# Mutations in an antibody Fv against a *Lactarius akahatsu* DRBM domain-containing protein

The target was a DRBM domain-containing protein from *Lactarius akahatsu*: MSCPVDPVRDLNNYLQGHSRGNLTTLLSWETTQQGPPHQVMHYATAKFQGQGIGYGNGLSKGMAKAMATAEALQYLRQMYPN

The starting Fv, numbered sequentially along each chain, was: VH: QVQLQESGPGLVAPSQSLSITCTVSGFSLMLAKVNWVRQPPGKGLEWLGMIDYFGSTDYNSALKSRLSISKDNSKSQVFLKMNSLHTDDTARYYCARMERQALDYWGQGTTVTVSS VL: DIVLTQSPASLSASVGETVTITCRASGNIKNILAWYQQKQGKSPQLLVYYASTLADGVPSRFSGSGSGTQYSLKINSLQPDDFGSYYCQHYDELWTFGGGTKLEIK

A model of the two together, with the target as the first chain:
Amino acid sequence: MSCPVDPVRDLNNYLQGHSRGNLTTLLSWETTQQGPPHQVMHYATAKFQGQGIGYGNGLSKGMAKAMATAEALQYLRQMYPN
Amino acid sequence: QVQLQESGPGLVAPSQSLSITCTVSGFSLMLAKVNWVRQPPGKGLEWLGMIDYFGSTDYNSALKSRLSISKDNSKSQVFLKMNSLHTDDTARYYCARMERQALDYWGQGTTVTVSS
Amino acid sequence: DIVLTQSPASLSASVGETVTITCRASGNIKNILAWYQQKQGKSPQLLVYYASTLADGVPSRFSGSGSGTQYSLKINSLQPDDFGSYYCQHYDELWTFGGGTKLEIK
């Protein structure tokens, strides 16, 4: 839980592996960045049906998206376990 | 559109229990985290607790022994229960939706007065 | 635990003025900070999230800024409708609110 290796790859594998392709069209990501040029912080929201189900932040857009994706995957695995 | 509306008892005696219902519309409780916040008259906002997508709860540690939050996804309702009321539990009680680590929609609130 | 300290506790200003309200965090909150407006007798309304992003429908005369432990809400060209209380808020694992700033229009 505390150390996911690659949440984006894990989510892609989850979506492919049990005919969950219809969930893919319901997912989207938003990102923002804040702060001075030398200390920019990135924020990401993973959305399902327009609703935020995962949030992340970090020193890169990729880090923020990965964190948001990890939380979203936890939600999807519990809601759609098969 | 997104709405939250609280319904509570109004006046309650000390030592009794408070029950408030938050009815939501325009979004699914399966896709949302909902928070309870209260505001005593003339004072600031105090977070009470939260219920997540799956029914897991977190509570303000100072109040945790007296609080219980639950929900019924099919009825679009979130419930707050507080036991062993004191007069300083008099406040306006709000439910609010979490989005982007903030509270983007609030109910209008319901006032609860704890008095003998 | 993070503590948010707002200043000033209260403030009077005239229509058309620009005011700034501050929120200081006891530790680095990484711009995870929201601002709320509460008009008298009403519920709070979200103004800003992630320190500087305006919520939908909020007039552009409101702006948020800051980083680390120091954050500000700026209101340009005060309107009569802006009086009320303002709260900052942080959430990462636990929710915390600032003590509020009451803005009175002269």

All structures and binding effects described here were predicted by computation rather than measured.

## Histidines in place of heavy-chain Tyr53 and Arg100

Heavy-chain Tyr53 lay against target Ile53 and Tyr75 and hydrogen-bonded to the target's Gly52 backbone. Heavy-chain Arg100 formed a salt bridge with target Glu30. Replacing both with histidine was, as modelled, a large loss for binding.

The mutant could not be placed reliably. Short, mostly uncharged histidine may have failed to sustain the salt bridge, although either mutation could have been responsible.

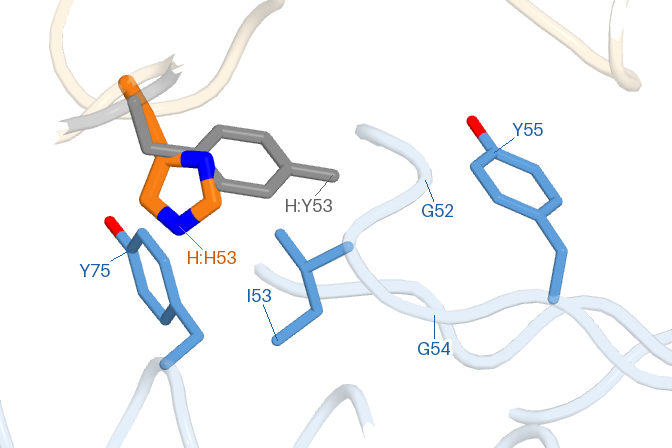
Histidine (orange) in place of heavy-chain Tyr53 (gray), overlaid on the parent complex near target Gly52, Ile53 and Tyr75 (blue). Throughout, dashed lines are the polar contacts of just the one model drawn; the text follows the consensus of the predictions, so the two can differ.

## Threonine in place of light-chain Tyr50

Light-chain Tyr50 rested against target Tyr43. Against the parent sequence, threonine here lost heavily on predicted binding.

No dependable binding geometry emerged. Threonine was probably too small to replace the contact between aromatic rings.

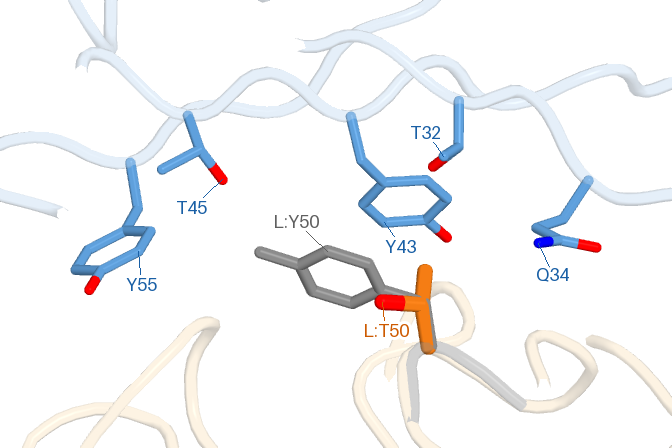
Threonine in place of light-chain Tyr50, overlaid near target Thr32, Tyr43 and Thr45.

## Methionine in place of heavy-chain Arg97

Heavy-chain Arg97 hydrogen-bonded to target Gln51. When methionine was introduced, the predicted complex was much weaker.

Its contacts were uncertain, but methionine's side chain cannot donate a hydrogen bond, which may explain the loss.

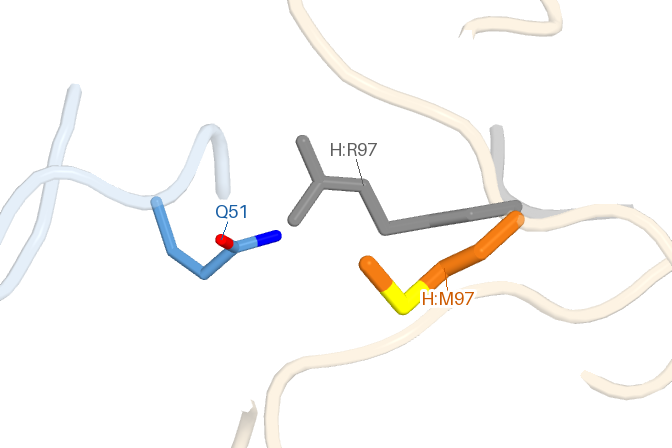
Methionine in place of heavy-chain Arg97, overlaid near target Gln51.

## Phenylalanine in place of light-chain Lys30

Light-chain Lys30 touched target Met41 and made a backbone hydrogen bond with target Tyr43. Phenylalanine was judged a severe setback for predicted binding.

The model gave no trustworthy arrangement. A rigid ring perhaps fitted poorly where a flexible, charged side chain had been.

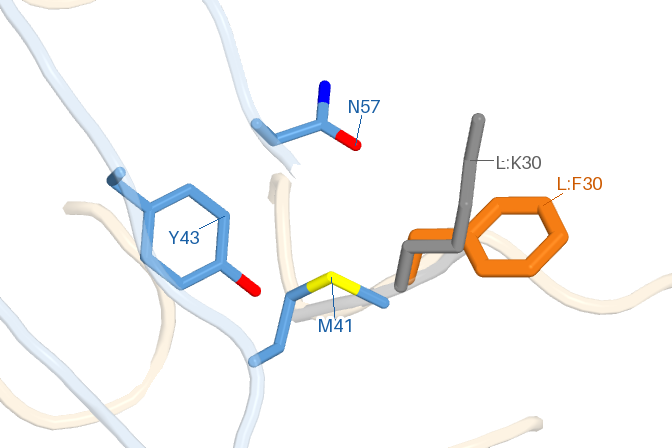
Phenylalanine in place of light-chain Lys30, overlaid near target Met41, Tyr43 and Asn57.

## Threonine in place of heavy-chain Leu31, leucine in place of heavy-chain Arg100

Heavy-chain Leu31 nestled among target Phe48, Gln49, Gln51 and Tyr75, while heavy-chain Arg100 paired with target Glu30. The two mutations amounted to a large predicted loss.

The mutant's placement was unresolved. Reduced hydrophobic contact, the missing charge, or both could have contributed.

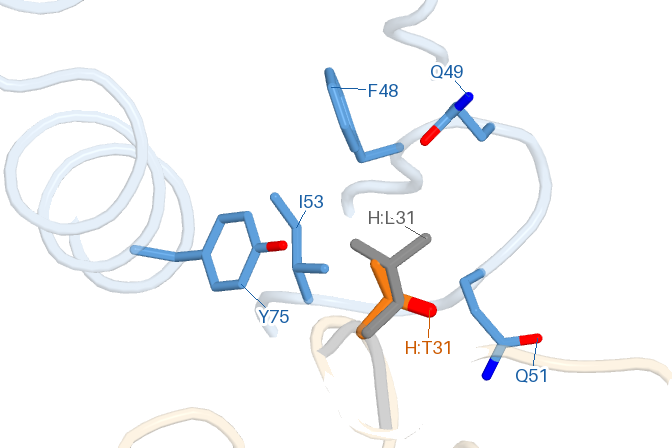
Threonine in place of heavy-chain Leu31, overlaid near target Phe48, Gln51 and Tyr75.

## Lysine in place of heavy-chain Arg97

This mutation kept a positive charge at the position that bonded to target Gln51. Against the parent sequence, lysine lost on predicted binding, though less heavily than methionine had.

Its contacts could not be assigned. Charge seemed to help, but arginine's reach and hydrogen-bonding geometry probably mattered too.

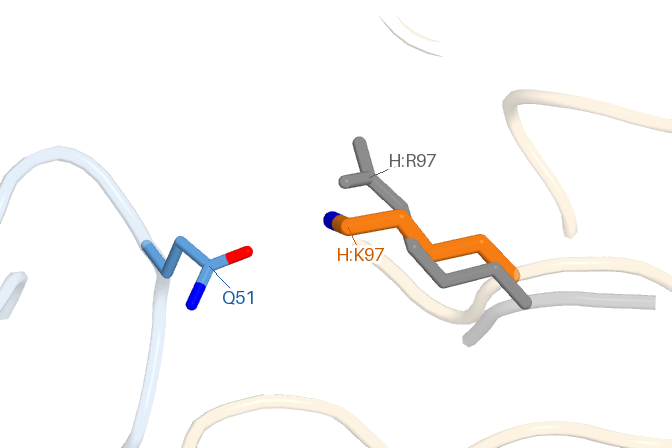
Lysine in place of heavy-chain Arg97, near target Gln51.

## Arginine in place of heavy-chain Glu99, threonine in place of heavy-chain Gln101

Both original CDR-H3 residues only grazed target Tyr55, and Glu99 also lay near target Lys47. When the mutations were introduced, the modelled complex was far weaker.

No reliable structure resulted. Arginine may have been repelled by target Lys47, but its effect was not separated from threonine's.

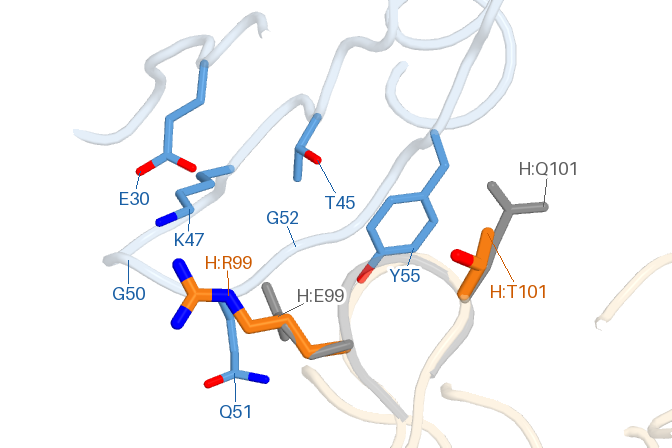
Arginine and threonine in place of heavy-chain Glu99 and Gln101, near target Lys47, Gly52 and Tyr55.

## Valine in place of heavy-chain Leu31, leucine in place of light-chain Asn31

Heavy-chain Leu31 occupied the patch around target Phe48, and light-chain Asn31 leaned on target Tyr43. The double mutant counted as a setback for predicted binding.

Its orientation remained doubtful. Valine may have been too short, or leucine unsuited to a polar position.

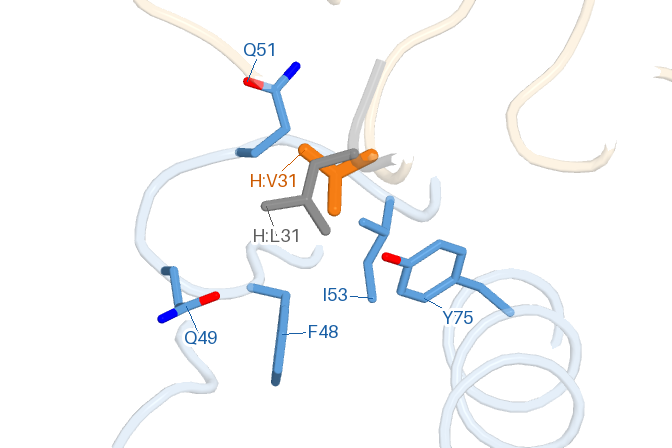
Valine in place of heavy-chain Leu31, near target Phe48, Gln49 and Tyr75.

## Valine in place of light-chain Tyr50

A small hydrophobic side chain replaced the ring that met target Tyr43. By the calculation, this was a large loss for binding.

The new contacts were indeterminate. Since valine and threonine fared alike, tyrosine's size or aromatic character was probably needed.

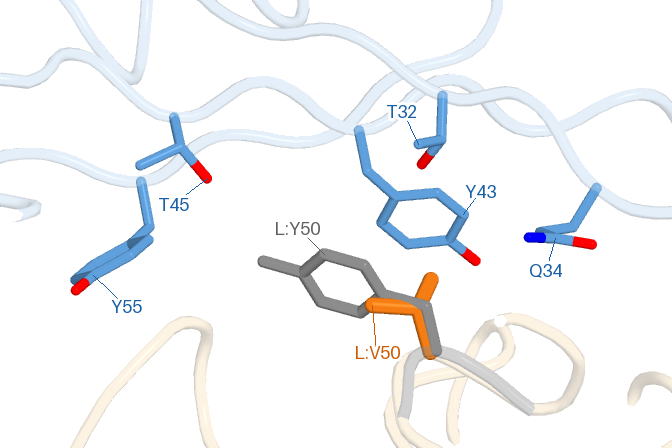
Valine in place of light-chain Tyr50, overlaid near target Thr32, Tyr43 and Thr45.

## Threonine in place of heavy-chain Met30, phenylalanine in place of heavy-chain Tyr53

Heavy-chain Met30 touched target Met79 and made a backbone hydrogen bond with target Tyr75; heavy-chain Tyr53 bonded to target Gly52. Against the parent sequence, this mutant won on predicted binding, and both mutations were carried forward.

Threonine kept the backbone bond but left target Met79. Phenylalanine gave up the Gly52 bond while staying against target Ile53 and Tyr75. The salt bridge from heavy-chain Lys33 to target Glu71 also disappeared, as did light-chain Asn31's contact with target Tyr43. These losses did not explain the gain, and neither mutation could be credited alone.

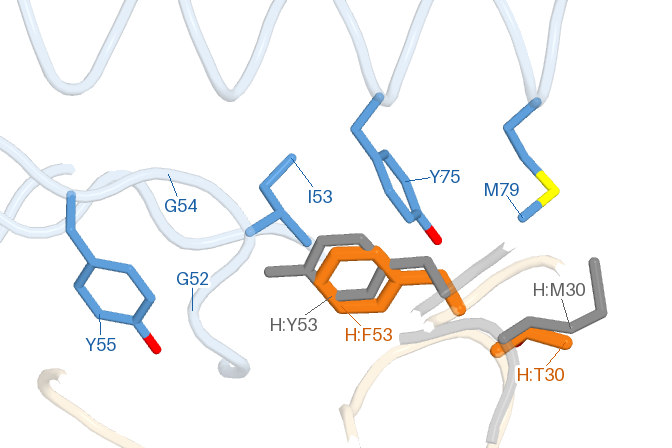
Threonine and phenylalanine in place of heavy-chain Met30 and Tyr53, near target Ile53, Tyr75 and Met79.

## Tyrosines in place of heavy-chain Phe54 and light-chain Lys30

Heavy-chain Phe54 lay on the target's helical residues Tyr75, Gln78 and Met79, while light-chain Lys30 now only brushed target Tyr43 and Asn57. With both tyrosines introduced, the predicted complex was much weaker.

It had no well-defined arrangement. Burying a hydroxyl against the helix may have been costly, as may another ring at light-chain position 30.

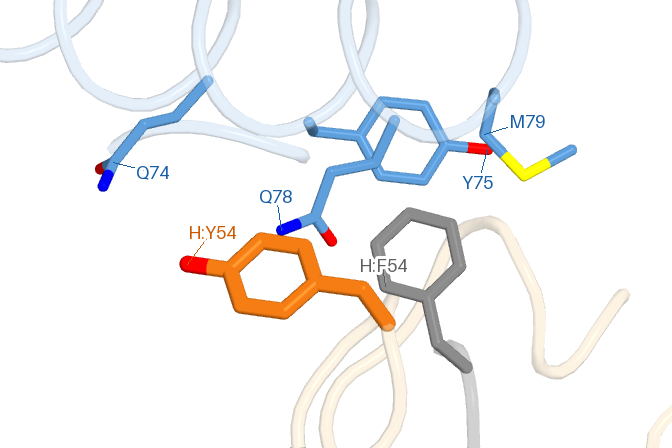
Tyrosine in place of heavy-chain Phe54, near target Tyr75, Gln78 and Met79.

## Lysine in place of light-chain Glu93

Light-chain Glu93, in CDR-L3, had no lasting contact with the target. Lysine was a winner for predicted binding and joined the parent sequence.

It made no persistent contact either, although light-chain Tyr50 gained one with target Thr32. The benefit was presumably indirect, through electrostatics or loop positioning.

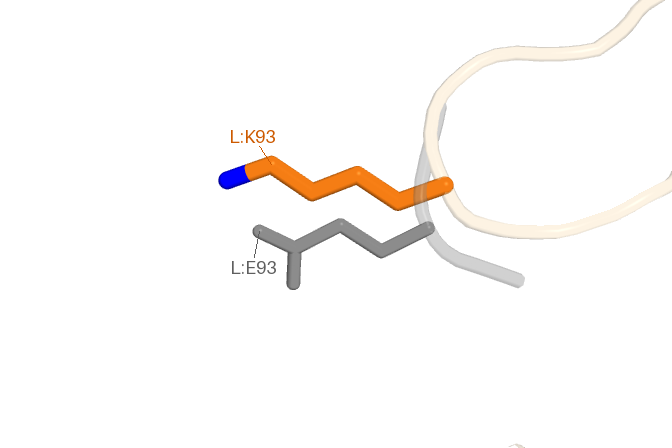
Lysine in place of light-chain Glu93, with no target residue close enough to show.

## Lysine in place of heavy-chain Phe53

Heavy-chain Phe53 sat against target Ile53 and Tyr75. Lysine here represented a large loss in computed binding.

The mutant could not be positioned with confidence. This nonpolar patch probably favored a large hydrophobic ring over a charge, consistent with the earlier histidine-containing mutant.

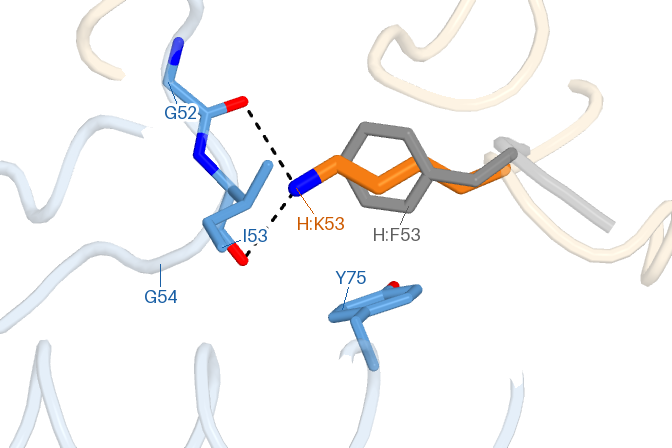
Lysine in place of heavy-chain Phe53, near target Ile53 and Tyr75.

## Lysine in place of heavy-chain Arg100

Heavy-chain Arg100 paired with target Glu30, close to the like charge of target Lys47. On predicted binding, lysine roughly tied with the parent sequence, which kept arginine.

Lysine preserved the salt bridge and a backbone hydrogen bond with target Tyr55, and it touched target Thr45. Heavy-chain Glu99 lost a bond to target Gly52. Positive charge, absent from the histidine and leucine double mutants, appeared to be the main requirement.

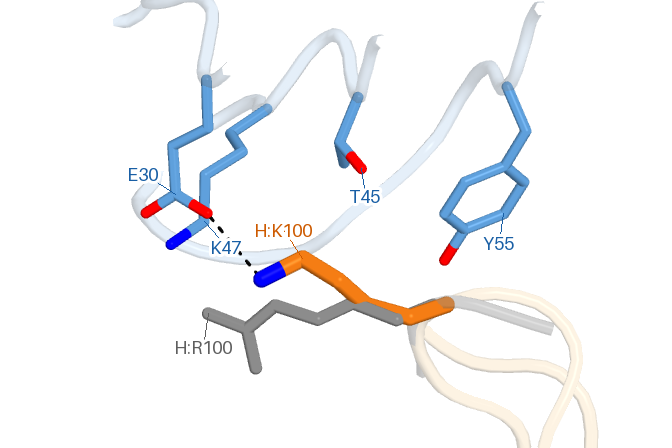
Lysine in place of heavy-chain Arg100, near target Glu30, Thr45, Lys47 and Tyr55.

## Proline in place of light-chain Ile32

Light-chain Ile32, in CDR-L1, made only glancing contact with target Tyr43 and Asn57. When proline was introduced, the predicted complex was much tighter, and this mutant became the parent sequence.

Proline settled against target Tyr43 and Tyr55. Light-chain Asn31 gained contact with target Tyr55 and a hydrogen bond to target Asn57, and light-chain Tyr50 bonded to target Glu30. Heavy-chain Met98 left target Tyr55, while heavy-chain Arg100 and light-chain Lys30 lost backbone bonds to target Tyr55 and Tyr43, respectively. Proline stacks well on aromatic rings and restricts the backbone, so it may have held the loop in a better-fitting shape.

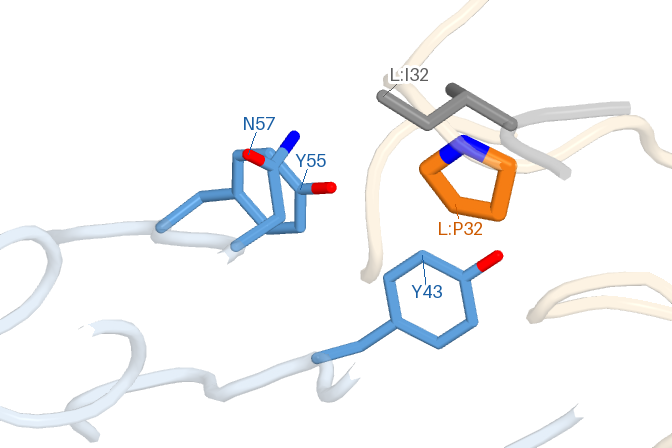
Proline in place of light-chain Ile32, near target Tyr43, Tyr55 and Asn57.

## Tryptophan in place of light-chain Pro32, histidine in place of light-chain Ser52

Light-chain Pro32 engaged target Tyr43 and Tyr55, whereas light-chain Ser52 scarcely reached target Gln34. The pair of mutations was a severe setback for predicted binding.

Tryptophan lay against target Gly56 and Asn57 instead, and histidine skimmed target Gly35 and Pro36. Despite new hydrogen bonds elsewhere, heavy-chain Leu31 left target Phe48 and heavy-chain Arg100 lost its salt bridge. The added bulk may have shifted the whole Fv.

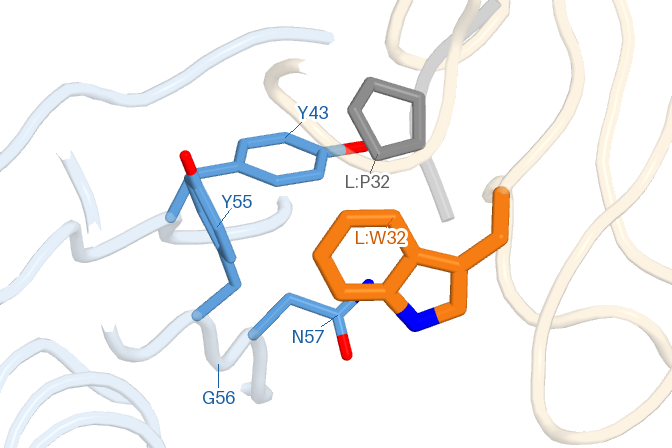
Tryptophan in place of light-chain Pro32, near target Tyr43, Tyr55, Gly56 and Asn57.

## The mutations carried forward

The best design had threonine and phenylalanine in place of heavy-chain Met30 and Tyr53, and proline and lysine in place of light-chain Ile32 and Glu93. Its interface was confidently modelled, and its predicted binding far exceeded that of the starting Fv.

Its sequence was: VH: QVQLQESGPGLVAPSQSLSITCTVSGFSLTLAKVNWVRQPPGKGLEWLGMIDFFGSTDYNSALKSRLSISKDNSKSQVFLKMNSLHTDDTARYYCARMERQALDYWGQGTTVTVSS VL: DIVLTQSPASLSASVGETVTITCRASGNIKNPLAWYQQKQGKSPQLLVYYASTLADGVPSRFSGSGSGTQYSLKINSLQPDDFGSYYCQHYDKLWTFGGGTKLEIK

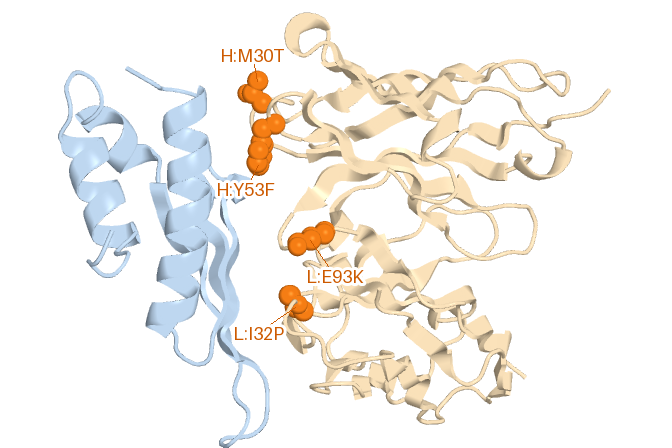
The final complex, with the target pale blue, the Fv pale orange and the mutated side chains as orange spheres.

On the heavy chain, the predictions favored leucine at 31 against target Phe48, and hydrophobic rings at 53 and 54 against target Ile53 and the Tyr75 helix. They also favored arginine at 97 near target Gln51, and arginine or lysine at 100 opposite target Glu30. On the light chain, they favored tyrosine at 50 against target Tyr43, proline at 32 against target Tyr43 and Tyr55, and lysine at 93, away from direct contact.

The predictions argued against small side chains at light-chain 50, aromatic rings at light-chain 30, lysine at heavy-chain 53 and replacing heavy-chain Arg97. Less certainly, since the evidence came from double mutants, they discouraged shortening heavy-chain Leu31, adding a hydroxyl to heavy-chain Phe54, reversing the charge at heavy-chain 99, removing it at heavy-chain 100, and enlarging light-chain Pro32.